A nanobody against the sulfur reduction protein DsrE

The nanobody in this study covered a patch of DsrE, a sulfur reduction protein from Pseudomonadota, made up of a loop, the helix that follows it, and part of a helix from earlier in the chain. Nothing here rests on a binding experiment: every structure and every effect was computed.

Target sequence: MHKIALVIYSTLEGSGNSAIYRAMMFAQELRRAGDDVSVTFDGAGSKAAAELAQPAHRMHGLFNDIRPAVRGVCSYCAKSYGVLDQIEAAGLPLLTDDRGHASLRALLDEGRQIITV

Starting nanobody: QVQLQESGGGLVQAGGSLRLSCAASGYTSGIDRMGWYRQAPGKEREFVAAIYRSGSTYYADSVKGRFTISRDNAKNTVYLQMNSLKPEDTAVYYCAAFRLESLDDDYWGQGTQVTVSS

Folding the sequences together gives this model.
């Protein structure tokens, strides 16, 4: 059993679309295999989470499929990028453990290998 | 390289039903999502419903419970069953197909008019 953290920094624009598409497919693959997968949206990736949570977004179905693995969105970053209200409305967890930010150490303490996207 | 052909639009009284069809042809391998969007005069195009290759379906809040999207894989055709139609459903309805990995692989039909009279 693998323990993985996917930490998404990319936006859905340009090459970030393909990067996030592949990251979500990796999450699907690992979950099908019975691995322990955690997905965090951090930095500018908070904007991607806000867009993916919308049913109108072209990749919403992929996001919704891996949603049980979504650990959350960095709270400070979501506020800084102007998407805090959208994240809250979508019911996605906000992560604050590192002085208002998502914590890297929390992921490491869980014994996870970390992949940034 | 993907062509989408819509049909089934028309004029219907409020409370009535219509069924839209969208047949895909050409190079259809790798299409991940098909869906319906609509545009009323003077408004931006809005999402209506989508169906993914997995069979998962999603709907705009304004149509949930009234509209059903479905697919016939043998015919490469997606349907939109529209029940309990309201005047505010009046719009041009567009079929769309998406290969999700690349932003350059979105395809759109020509649109079909749906008019709901009160």
């Amino acid at each position: 059993m693998h323990k993985i953290a996917l930490v998404i920094y990319s936006t859905l624009e340009g090459s970030g679309n393909s990067a996030i598409y592949r990251a979500m497919m990796f999450a699907q693959e690992l979950r099908r295999a019975g691995d322990d997968v955690s997905v965090t949206f951090d930095g500018a990736g908070s904007k991607a989470a806000a867009e993916l949570a919308q049913p109108a977004h072209r990749m919403h179905g992929l996001f919704n499929d891996i949603r049980p693995a979504v650990r959350g969105v960095c709270s400070y970053c979501a506020k800084s990028y102007g998407v805090l209200d959208q994240i809250e409305a979508a019911g996605l967890p906000l992560l604050t453990d590192d002085r208002g930010h998502a914590s890297l150490r929390a992921l490491l303490d869980e014994g996870r290998q970390i992949i940034t996207v | 390289q993907v062509q989408l052909q819509e049909s089934g639009g028309g004029l219907v009284q409020a409370g009535g039903s219509l069924r839209l069809s969208c047949a895909a042809s050409g190079y259809t391998s790798g299409i991940d999502r098909m869906g319906w969007y609509r545009q009323a005069p003077g408004k931006e195009r809005e999402f209506v419903a989508a169906i993914y290759r997995s069979g998962s379906t999603y709907y705009a809040d304004s149509v949930k419970g009234r509209f059903t999207i479905s697919r016939d894989n043998a015919k490469n055709t997606v349907y939109l069953q529209m029940n309990s139609l309201k005047p505010e459903d009046t719009a041009v309805y567009y079929c769309a197909a998406f290969r999700l990995e690349s932003l350059d692989d979105d395809y759109w039909g020509q649109g079909t008019q749906v008019t709901v009279s009160s």

Residues are numbered sequentially along each chain, not by an antibody convention. On the target, the loop ran from P55 to M59, the following helix contributed H60, G61, L62 and N64, and the earlier helix presented N17, S18 and Y21. The nanobody met the loop with R33 of CDR1 and framework residue F47, and the following helix with Y52 and Y58 of CDR2. Its CDR3 lay between target R58 and the earlier helix. Each design was made from, and compared with, the best one so far, called the reference.

The first design combined R99I and L103F in CDR3, which appeared to improve predicted binding. I99 kept the main-chain hydrogen bond that the arginine had made to target R58. L103 had rested against target N17 and R58, whereas the larger phenyl ring reached N17, S18, Y21 and M59. Nanobody R33 and Y37 also gained hydrogen bonds to the backbone of the target loop, though a few other contacts lapsed. Broader coverage by the ring was a plausible cause, but neither substitution was tested alone. Both entered the reference.

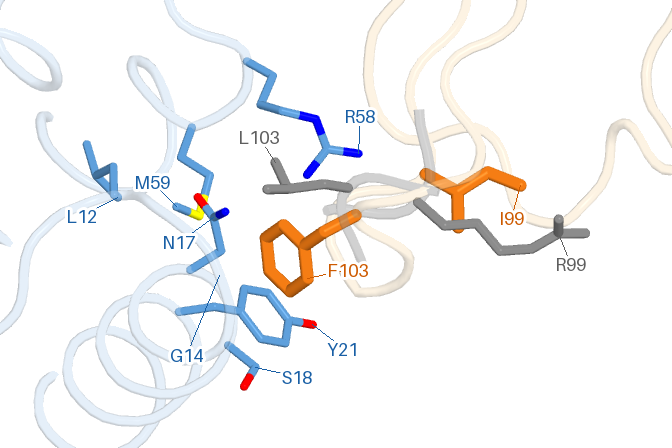
L103F and R99I near target N17, S18, Y21, R58 and M59, with old side chains in gray, new ones in orange and target residues in blue. Here and below, any dashes link polar atoms that lie close in one sampled model; some don't hold up in repeat predictions, and the text doesn't count them.

When Y58R, S102Y and F103N were introduced together, the predicted complex was far weaker, and the nanobody could not be placed reliably. The design gave up the tyrosine that lay against target H60 and G61 and hydrogen-bonded to N64, as well as the ring at 103. It also put a bulky side chain where S102 had bound target R58 through its main chain. Any of these could have been responsible, and none was kept.

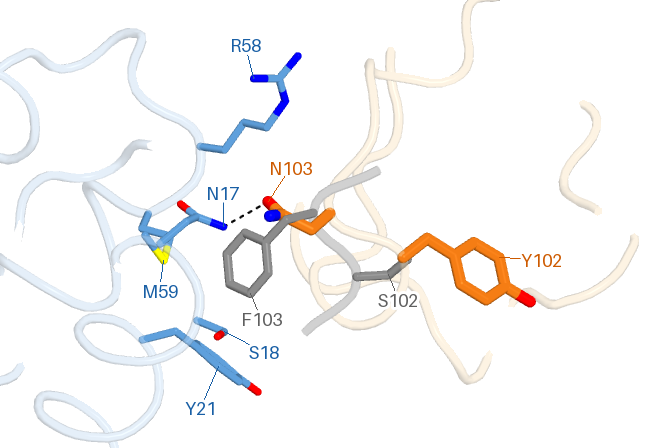
F103N and S102Y, with target N17, S18, Y21, R58 and M59.

There was reason to expect that F103H alone would weaken binding. Histidine retained the contact with target N17 but lost those with S18, Y21 and M59. Its smaller, more polar ring was probably a poorer partner for the aromatic and methionine side chains there. Phenylalanine stayed.

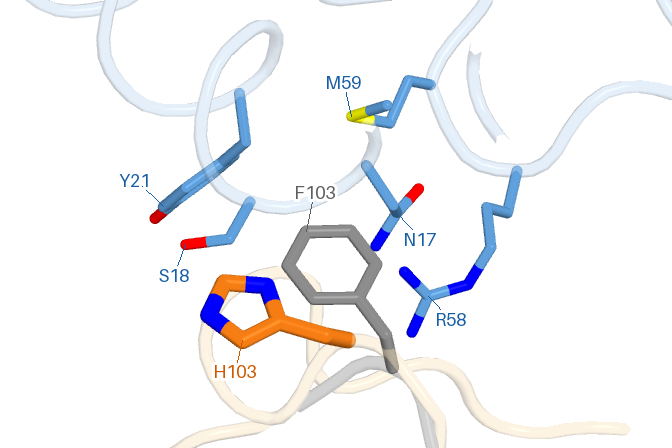
F103H beside target N17, S18, Y21, R58 and M59.

The pair Y52F and L100F appeared to impair predicted binding severely, leaving no dependable model of the complex. Y52 had hydrogen-bonded to the backbone of target R58, H60 and G61, which phenylalanine, lacking the hydroxyl, could not do. L100 had nestled among target Y21, R58 and M59, where a rigid ring may have been hard to accommodate. The two effects could not be separated, and the design was dropped.

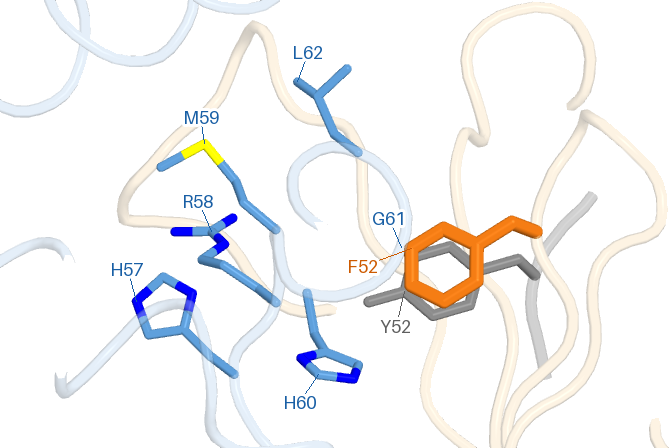
Y52F with the target segment from H57 to L62.

When Y52N and L100I were introduced, the modelled complex was weaker. N52 only grazed target G61 and made none of the tyrosine's hydrogen bonds. I100 kept its main-chain bond to target R58 and its contacts with Y21 and M59, but no longer lay against R58, perhaps because isoleucine branches closer to the backbone. Nanobody R33 also lost its bonds to target A56 and H57. The reference was unchanged.

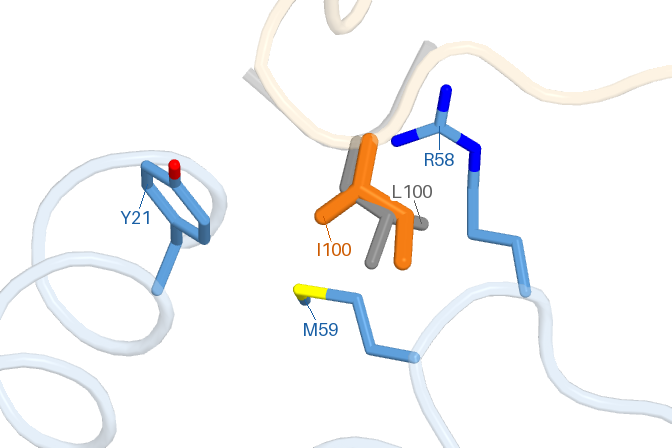
L100I among target Y21, R58 and M59.

There was reason to expect that Y52I, made alone, would strengthen binding. Isoleucine also gave up the tyrosine's hydrogen bonds and scarcely reached target G61. Nanobody L100, however, gained a contact with target L62, while F103 lost one with M59. A smaller residue at 52 may have let the leucine settle more fully, although the contacts did not clearly explain the gain. The tyrosine's bonds were evidently dispensable, which turned suspicion toward position 100 in the two preceding designs. Y52I was carried forward.

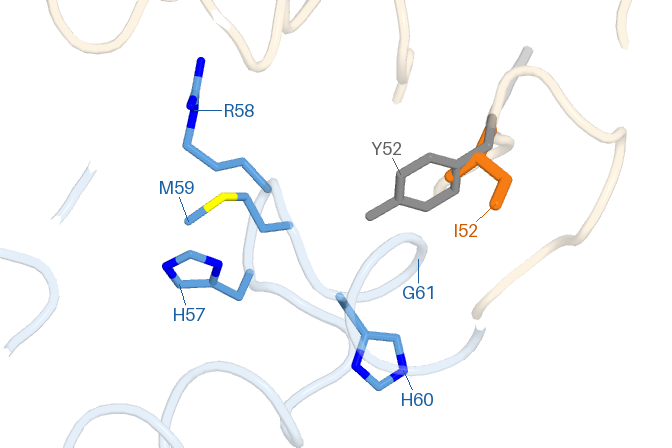
Y52I beside target H57, R58, M59, H60 and G61.

F98V, I99V and D106E, all in CDR3, together appeared to impair predicted binding greatly. V98 still touched target R58, but V99 lost the main-chain bond to it, and E106 lay against the arginine without forming the salt bridge that aspartate had made. Nanobody L100 and E101 lost contacts too. These individually modest changes seemed to have loosened the loop's hold around the arginine, and they were discarded.

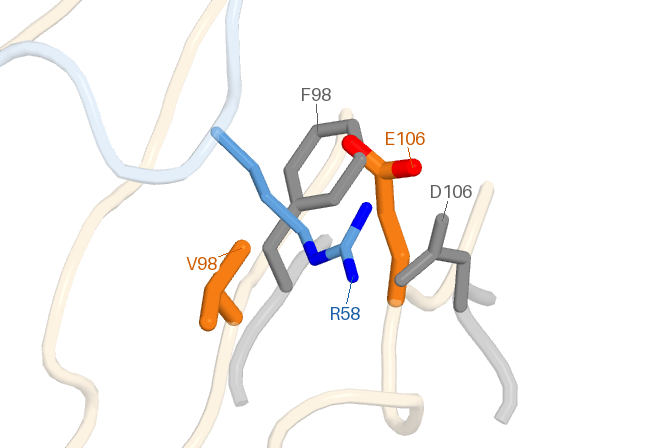
D106E and F98V around target R58.

When R33N, Y58K and L100F were introduced, the computed complex was much weaker and had no well-defined arrangement. Asparagine was probably too short to replace R33, which had donated hydrogen bonds to the backbone of target P55, A56 and H57. Lysine lacked the flat face that nanobody Y58 had laid against the target, and phenylalanine again replaced the leucine at 100. With so much disturbed, no single cause stood out, and the reference stood.

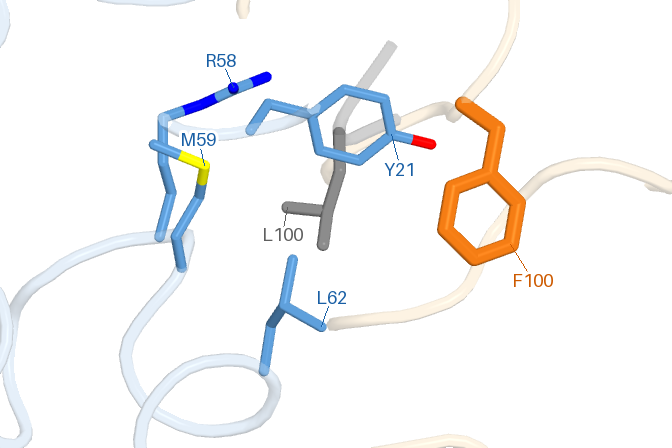
L100F with target Y21, R58, M59 and L62, the variant laid onto the reference pose.

There was reason to expect that L100D with S102Q would make binding far weaker. Aspartate kept the main-chain bond to target R58 but lost the leucine's side-chain contacts with Y21, R58, M59 and L62, as might be expected of a charge in a largely nonpolar site. The interface rearranged: Q102 turned to target N17, S18 and Y21, and nanobody D104 formed a salt bridge with R58, while Y37, Y58 and I99 lost hydrogen bonds. The new polar contacts apparently did not compensate, and neither substitution was retained.

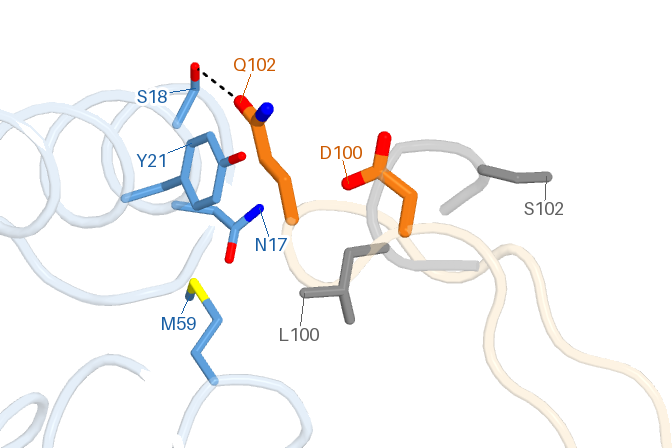
S102Q and L100D near target N17, S18, Y21 and M59, with the reference nanobody laid onto the new pose.

L100N with D106E also appeared to impair predicted binding greatly. Asparagine, close to leucine in size but polar, touched only target Y21. Glutamate again failed to reproduce the salt bridge with target R58, suggesting that its extra methylene put the carboxylate out of position. A new main-chain bond from nanobody F103 to that arginine did not rescue the design, which was set aside.

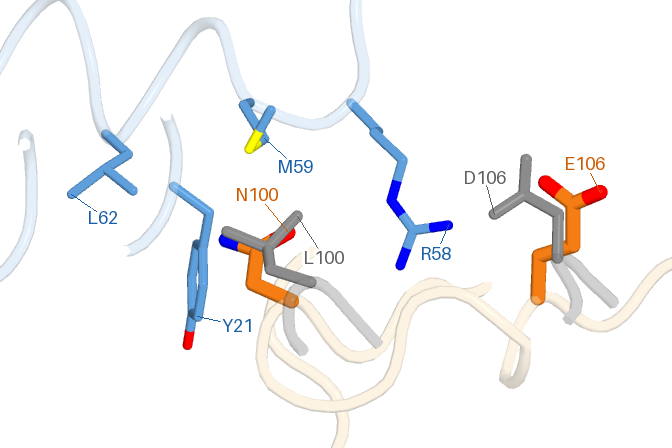
L100N and D106E with target Y21, R58, M59 and L62.

When G30S was introduced in CDR1, the predicted complex was essentially no different. Neither glycine nor serine made a lasting contact with the target, so the added hydroxyl had little to act on. The reference kept its glycine.

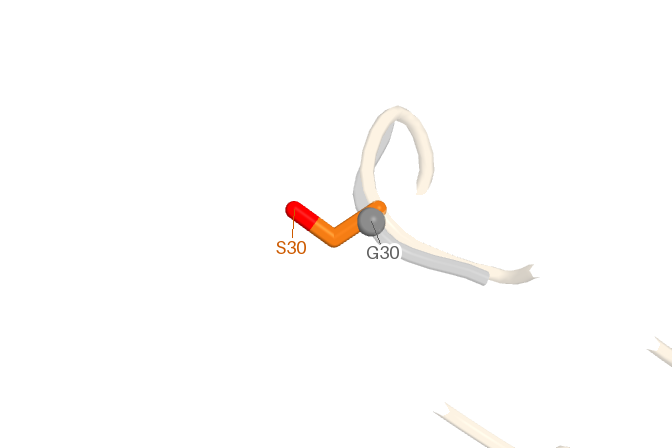
G30S, with no target residue close enough to be drawn.

There was reason to expect that R33L with S102N would weaken binding sharply, and no reliable placement emerged. A leucine side chain could offer no hydrogen bonds to the target loop where R33 had bound. Position 102 had contacted target R58 only through its main chain, so the loss of the nanobody's arginine was the likelier cause, though it was not isolated. The design was not kept.

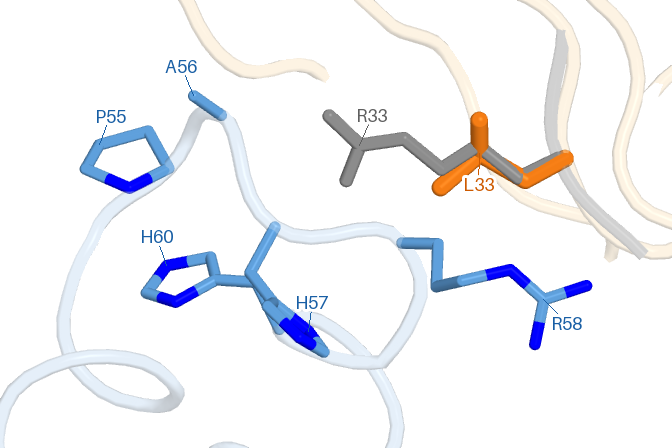
R33L with target P55, A56, H57, R58 and H60, the variant laid onto the reference pose.

I99Q, E101L and F103Q together appeared to impair predicted binding markedly. Q99 preserved the main-chain bond to target R58, and L101 kept the contact with Y21 while adding a main-chain bond to N17. Q103 hydrogen-bonded to the backbone of target L12 but, like histidine before it, left S18 and Y21. Nanobody Y58 also lost its bond to target N64, and L100 its contact with L62. Trading nonpolar contact for hydrogen bonds seemed a poor exchange here, and the reference remained.

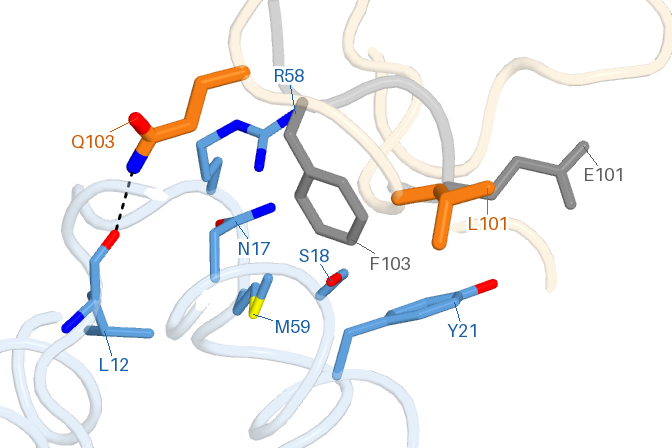
F103Q and E101L near target L12, N17, S18, Y21, R58 and M59.

When G30S, I52E and S102N were introduced together, the modelled complex was tighter. S30 still made no lasting contact, and N102 kept the serine's main-chain bond to target R58. E52 lay against target G61, which isoleucine had only brushed, while nanobody R33 lost its bond to A56. Since G30S had been neutral alone, the gain probably came from 52, 102 or both, though the contacts changed little. The tolerance of N102 also pointed to R33L as the cause of the earlier loss. All three substitutions entered the reference.

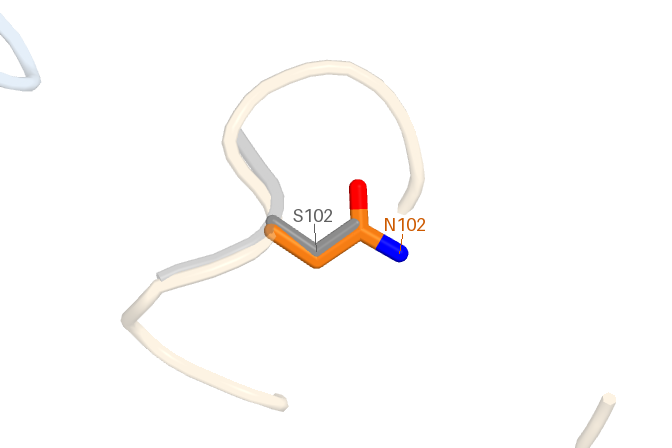
S102N, with no target residue close enough to be drawn.

There was reason to expect that E52I with N102I would make binding weaker. I52 drew back from target G61, and I102 kept the main-chain bond to R58. Nanobody L100 lost its contact with target L62, although R33 and F103 gained contacts with the target loop. The result was consistent with a preference for glutamate at 52, a small polar residue at 102, or both. Neither substitution was adopted.

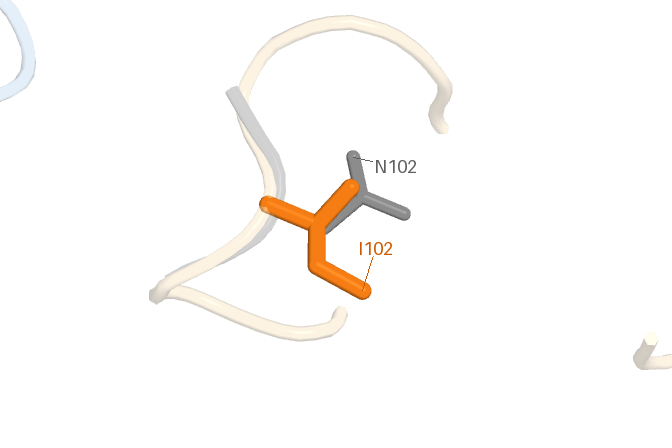
N102I, with no target residue near enough to appear.

F98L with L100Y appeared to impair predicted binding severely. L98 still lay against target R58, and Y100 touched the same target residues as the leucine had. Nanobody Y37 lost its bond to target A56, and F103 gained a contact with M59. These small differences did not explain so large a loss, though a strained fit of the tyrosine or poorer cover of the arginine was possible. The reference was retained.

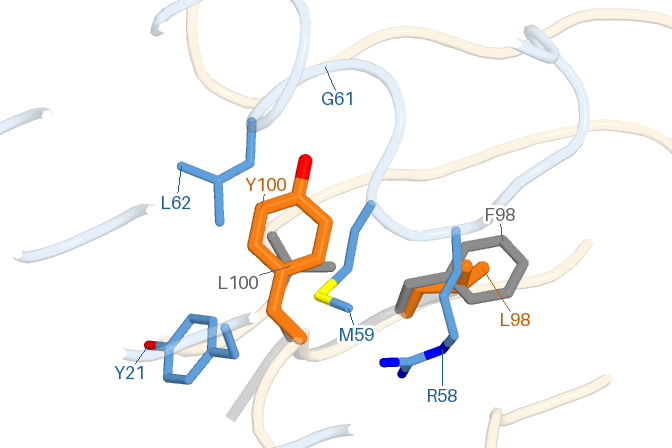
L100Y and F98L with target Y21, R58, M59, G61 and L62.

The best design overall therefore carried G30S, Y52E, R99I, S102N and L103F. Its interface was modelled with confidence, and its predicted binding was far better than that of the starting nanobody.

Final nanobody: QVQLQESGGGLVQAGGSLRLSCAASGYTSSIDRMGWYRQAPGKEREFVAAIERSGSTYYADSVKGRFTISRDNAKNTVYLQMNSLKPEDTAVYYCAAFILENFDDDYWGQGTQVTVSS

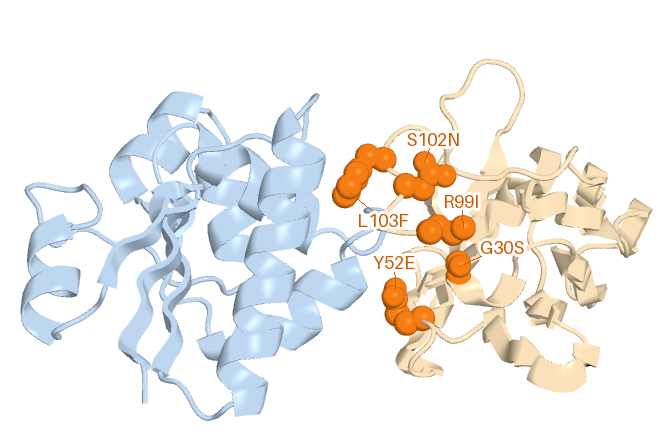
The whole final complex, with the target in pale blue, the nanobody in pale orange and the side chains that differ from the start as orange spheres.

The predictions favored a binder that surrounded target R58, with R33 and F98 against it, main-chain hydrogen bonds from positions 99, 100 and 102, and a salt bridge from aspartate, rather than glutamate, at 106. They favored leucine at 100, among target Y21, M59 and L62: every design with an aromatic, polar or differently branched replacement fared worse, although each carried other substitutions too. At 103 they favored phenylalanine over polar side chains against the helix bearing N17, S18 and Y21. Arginine at 33, bonded to the backbone of the target loop, and tyrosine at 58, along the following helix, were best left in place, again on the evidence of combined substitutions. There was more freedom at 52, where isoleucine and then, in combination, glutamate improved on tyrosine, and position 30 was indifferent to serine. Above all, the predictions discouraged giving up well-fitted nonpolar contacts at 100 and 103 in exchange for additional polar ones.